Side-chain changes in a minibinder against a HAD-IA family hydrolase

The target was a HAD-IA family hydrolase from Actinomycetota, possibly one domain of a larger protein. Its site was a largely hydrophobic surface formed by a strand and neighbouring helices and loops, with a few charged side chains among them.

Target sequence: MSGPDPDAPARGLLLDIGGVVLAAGPVLVNRLAEREERLARLLAPLGGVAGPGDDLWRRMLVREVSEREYWAVRGAEIVDALGIDGDGGPTRALMQALYTGPPAGWLRAQTLDLMRDVRAAGLGLAALTNDMADFHGREWVAEQEWVALFDSVVDGSLTGVLKPDPRAYGFAVEAMGLRPEEIVYLDDMPWNVEGGLVAGLRAVWMPHGDPTAVLDGVRGLLGLPAPARADGGTPDPLDVPA

Starting minibinder, 68 residues: DDVDDDDDIDKELYLKKLIKVFKKIKKKASPAIIQIIVDALITLAEDLGHDELKKMAEDIFNSPSDDD

The binder's first helix ran from target R58 and L61 past P190 to E194 and L197. Its second lay against target R202, V214 and L221, and both helices met target W205. All structures and binding outcomes here were computed, and only experiments could confirm them. Each variant was made from the baseline, the best design up to that point, and compared with it.

The first mutation was I to L at binder position 25, where the isoleucine in helix 1 rested against target E194 and L197. Predicted affinity was far higher, and this variant became the baseline. Leucine touched the same residues, but in helix 2, binder I33 gained contact with target V204 and binder I37 with target W205. Removing a beta-branched side chain may have let both helices settle more comfortably.

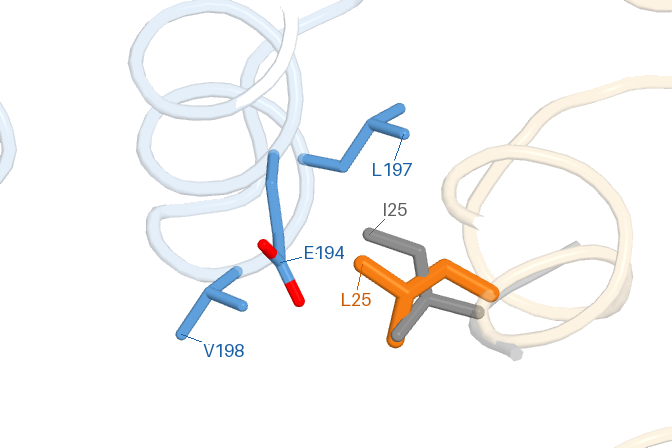
I to L at position 25, with the old side chain gray, the new one orange, and target E194, L197 and V198 blue. These views use one predicted model apiece and draw its polar contacts as dashes; the text follows the consensus of the predictions, so the two can differ.

The next variant combined Y to W at position 14 with L to F at position 41. The tyrosine lay against target L61 and P190 and hydrogen bonded to W205 and the D188 backbone, while the leucine in helix 2 touched W205. The pair was predicted to bind far worse and was dropped. The binder could not be placed reliably, leaving no new contacts to interpret. Crowding around W205 was plausible, but either ring could have caused it.

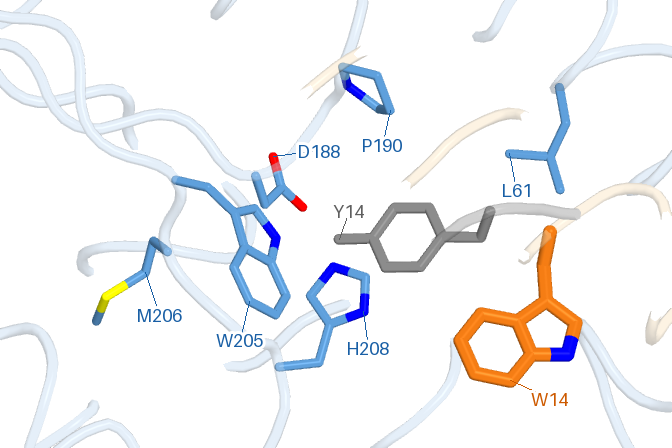
Y to W at position 14, laid onto the baseline's pose, near target L61, D188, P190 and W205.

L to W at position 18 replaced a helix 1 leucine that sat against target P190 and W205. Predicted binding was about the same, so leucine stayed. The indole also reached target W191 and E194, but the binder shifted and its Y14 lost both hydrogen bonds. The gains and losses may have cancelled.

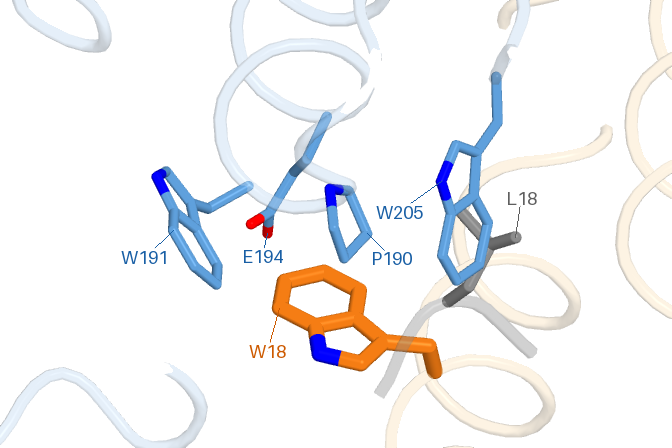
L to W at position 18, with target P190, W191, E194 and W205.

In helix 2, A to L at position 32 enlarged a residue that only grazed target L221. Predicted affinity hardly moved, and the mutation was not kept. Leucine made fuller contact with L221, perhaps too near the rim of the interface to matter.

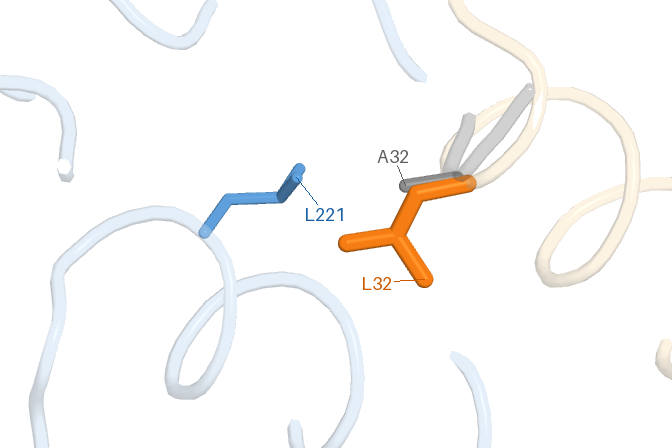
A to L at position 32, beside target L221.

K to F at position 17 came with I to L at position 36. The lysine stretched along target L61, V62 and P190, and the isoleucine covered V214, G217 and L221. Together they were predicted to diminish binding sharply, and the baseline stood. Phenylalanine retained only V62, leucine traded V214 for V204, and binder Y14 lost its bond to the target D188 backbone. Binder I33 and I37 also came off V204. Both helices seemed less well seated, though the blame could not be apportioned.

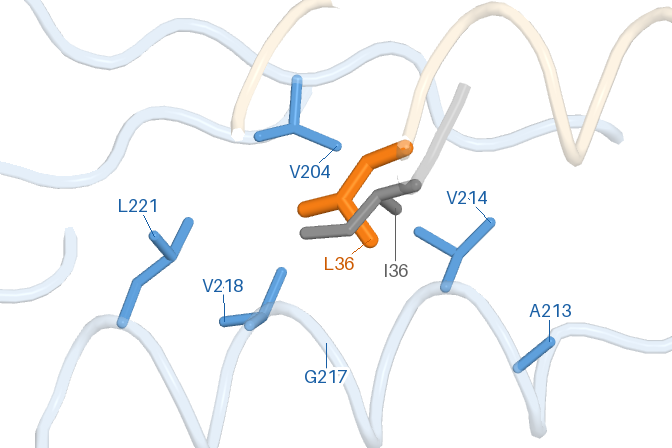
I to L at position 36, among target V204, V214, G217 and L221.

Another variant paired D to P at position 10 with I to T at position 37. The aspartate, at the start of helix 1, touched target G51 and P52 and formed a salt bridge with R58; the isoleucine lay over V204 and W205. This design was predicted to bind better, and both mutations were carried forward. Proline kept the loop contacts without the salt bridge, while threonine stayed against W205 and hydrogen bonded to its backbone. Binder K11 also gained a bond to the target A242 backbone. Proline often suits the beginning of a helix, and a hydroxyl can satisfy a strand's free backbone group, so either might have helped.

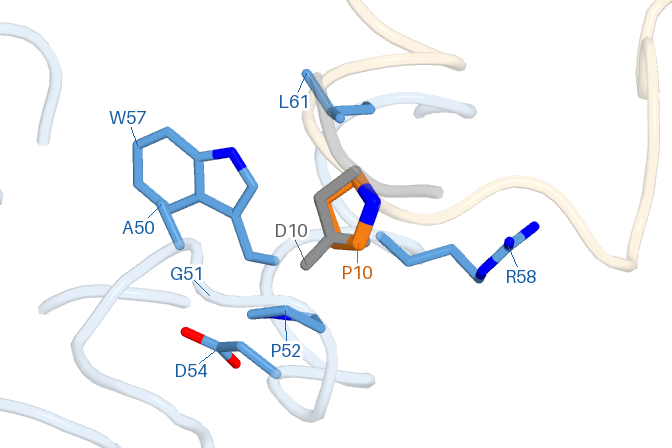
D to P at position 10, near target G51, P52 and R58.

I to V at position 9 trimmed a loop residue that leaned on target P52. There was no real change in predicted affinity, and isoleucine remained. Valine still reached P52, suggesting that the extra carbon contributed little.

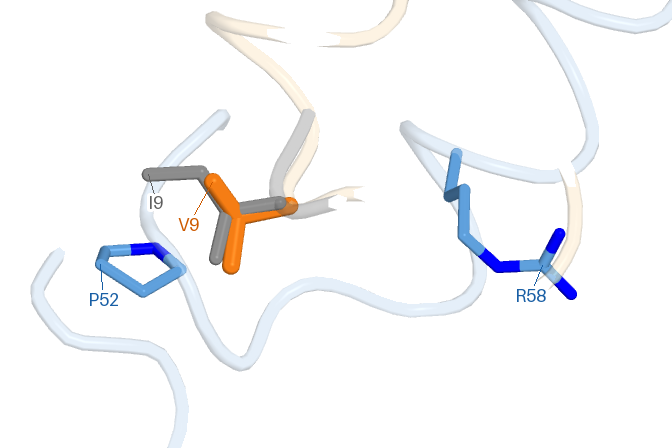
I to V at position 9, with target P52 and R58.

Next came P to R at position 10 and A to G at position 40. The proline sat against target G51 and P52, and the alanine against W205. Predicted affinity was much lower, so neither mutation was kept. Arginine contacted target A50, G51 and W57 and bonded to the A50 backbone, but glycine only brushed W205 and V214. Binder I9 lost target P52, and binder L13 lost target L61. Glycine could have loosened helix 2 and left a gap, or arginine could have displaced the start of helix 1.

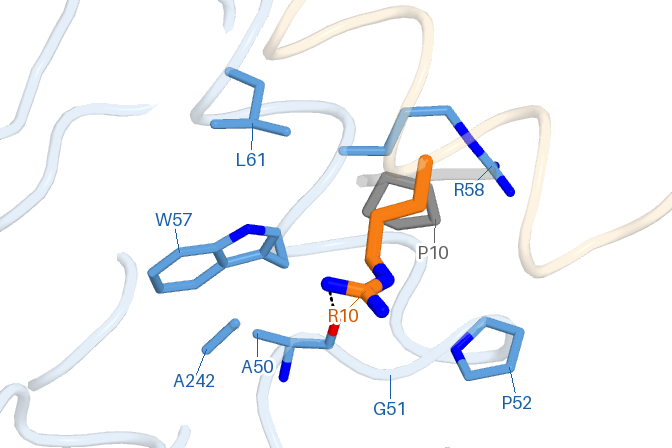
P to R at position 10, near target A50, G51, P52 and W57.

L to I at position 18 was combined with A to M at position 40. Both original residues touched target W205, and the leucine also met P190. The variant was predicted to bind about as well as the baseline, which was retained. Isoleucine preserved the leucine's contacts, and methionine extended to target P207 and V214, while binder K17 lost target V62. Position 40 apparently had room for a longer, flexible side chain, with no net benefit in this pairing.

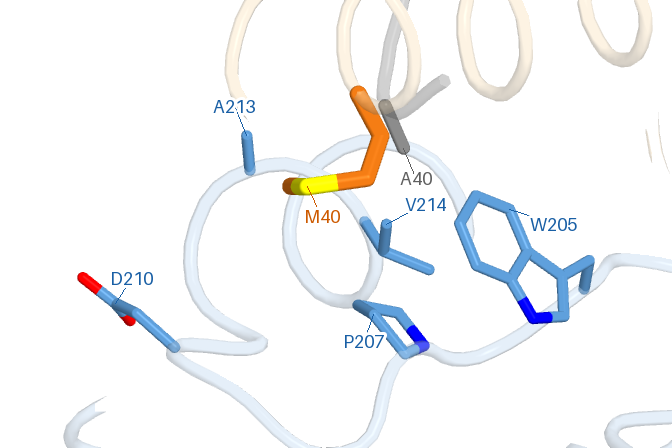
A to M at position 40, with target W205, P207 and V214.

The same L to I at position 18, beside target P190 and W205, was then paired with K to N at position 24, where the lysine formed a salt bridge with target E194. Predicted binding stayed level, and the baseline was unchanged. Isoleucine kept its neighbours, asparagine found no lasting partner, and binder T37 came away from W205. The salt bridge therefore looked dispensable, as exposed ones often are, although new contacts such as binder L15 with W205 may have compensated.

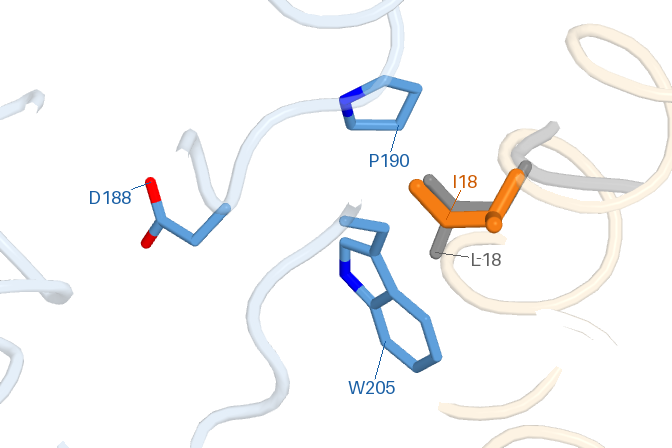
L to I at position 18, with target D188, P190 and W205.

A further variant joined L to I at position 18 with T to M at position 37, replacing the threonine that bonded to the target W205 backbone. It was predicted to bind far worse and was set aside. Isoleucine again touched P190 and W205. Methionine lay over V204 and W205 without the hydrogen bond, and binder F22 lost target V193 and L197. Since isoleucine had been tolerated in other pairings, suspicion fell on methionine, though it was never tested alone. Its length may have mattered more than the missing bond, which the previous variant had also lost.

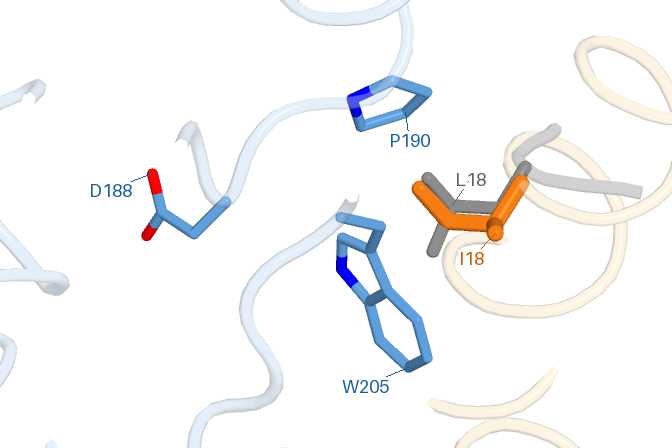
L to I at position 18, shown near target D188, P190 and W205.

L to F at position 25 put a ring where leucine met target E194 and L197. Predicted affinity was essentially unchanged, and leucine was retained. Phenylalanine contacted L197 and V198, while binder K28 lost L197. This fitted the idea that the position preferred a hydrophobic residue without beta branching and was flexible about size.

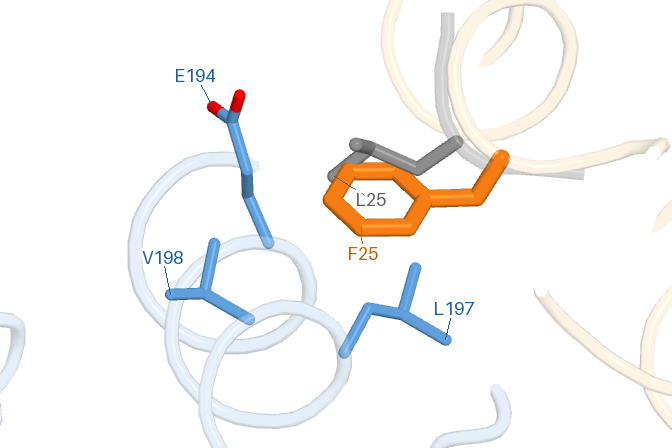
L to F at position 25, against target E194, L197 and V198.

K to D at position 11 was made together with L to A at position 18. The lysine bonded to the target A242 backbone, and the leucine touched P190 and W205. The pair made little difference to predicted binding and was not adopted. Aspartate merely skimmed target A50 and A242, while alanine still reached P190 and W205. Binder Y14 and T37 lost their hydrogen bonds to W205, but binder F22 gained contact with it, perhaps making up for the smaller side chain.

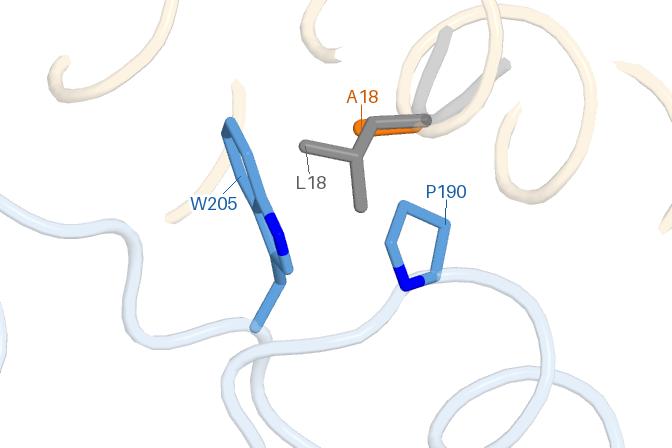
L to A at position 18, with target P190 and W205.

In helix 2, I to L at position 33 accompanied L to F at position 41. The isoleucine touched target R202 and L221, and the leucine touched W205. Predicted affinity was similar, so the baseline held. Binder L33 left L221 to lie along target R202, A203 and V204, and phenylalanine stayed on W205. Tolerance of that ring here suggested, without proving, that tryptophan at position 14 had been the earlier difficulty.

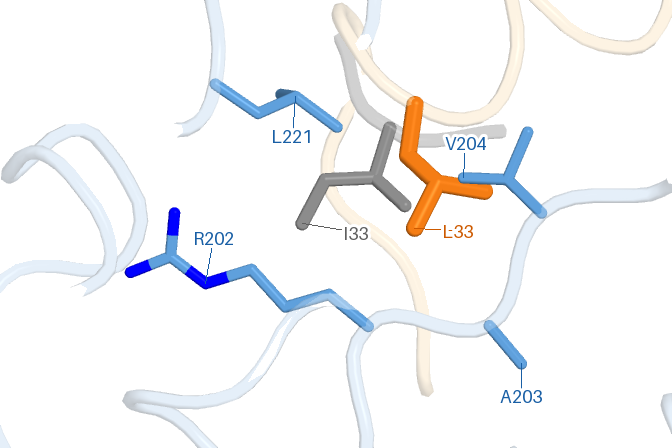
I to L at position 33, near target R202, A203, V204 and L221.

D to L at position 8 was paired with I to V at position 33. The loop aspartate hydrogen bonded through its backbone to target R58, and the isoleucine rested on R202 and L221. These mutations were predicted to boost binding, and both were kept. Each new residue made the same contacts as the old one, and binder L13 lost target V62, so the contacts did not explain the gain or show which mutation produced it.

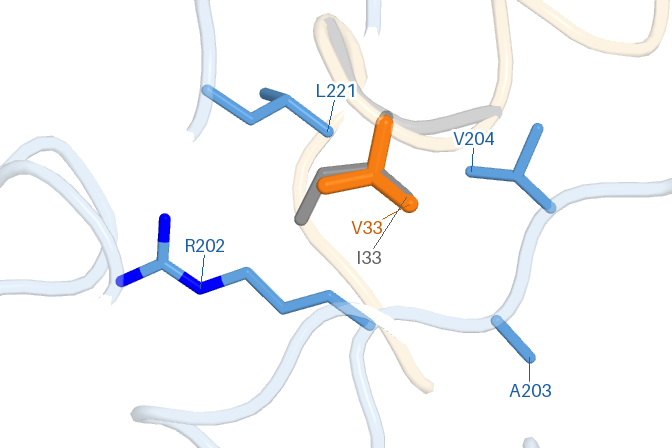
I to V at position 33, near target R202, A203, V204 and L221.

That variant was the best overall, with a confidently modelled interface and far higher predicted affinity than the start. It carried the new binder residues L8, P10, L25, V33 and T37.

Final sequence: DDVDDDDLIPKELYLKKLIKVFKKLKKKASPAVIQITVDALITLAEDLGHDELKKMAEDIFNSPSDDD

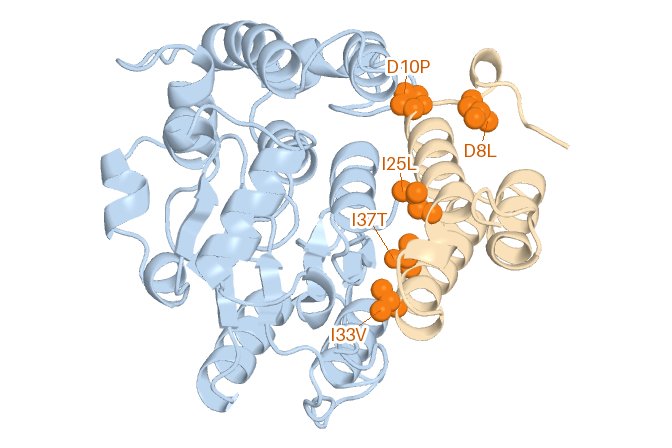
The final complex, with the target pale blue, the binder pale orange, and side chains that differ from the start as orange spheres.

The predictions favored a binder that surrounded target P190 and W205 with a mostly hydrophobic face, supplied by Y14, L18, T37, A40, L41 and L44. On either side, binder F22 and L25 covered target L197, and binder V33 and I36 covered target L221. The clearest preference was for leucine or phenylalanine over isoleucine at binder position 25. Proline at 10 with threonine at 37, and leucine at 8 with valine at 33, were favored as pairs. Position 18 accepted nonpolar residues from alanine to tryptophan, and the lysines at 11 and 24 appeared replaceable.

The large predicted losses all came from paired mutations, so their individual causes remained inferences. They argued for keeping binder Y14, K17 and I36, and against long methionine at 37 or arginine at 10 together with glycine at 40. Extra bulk at 18, 32, 40 or 41 brought no predicted gain; the modelled site favored side chains shaped to let both helices sit closely around target W205.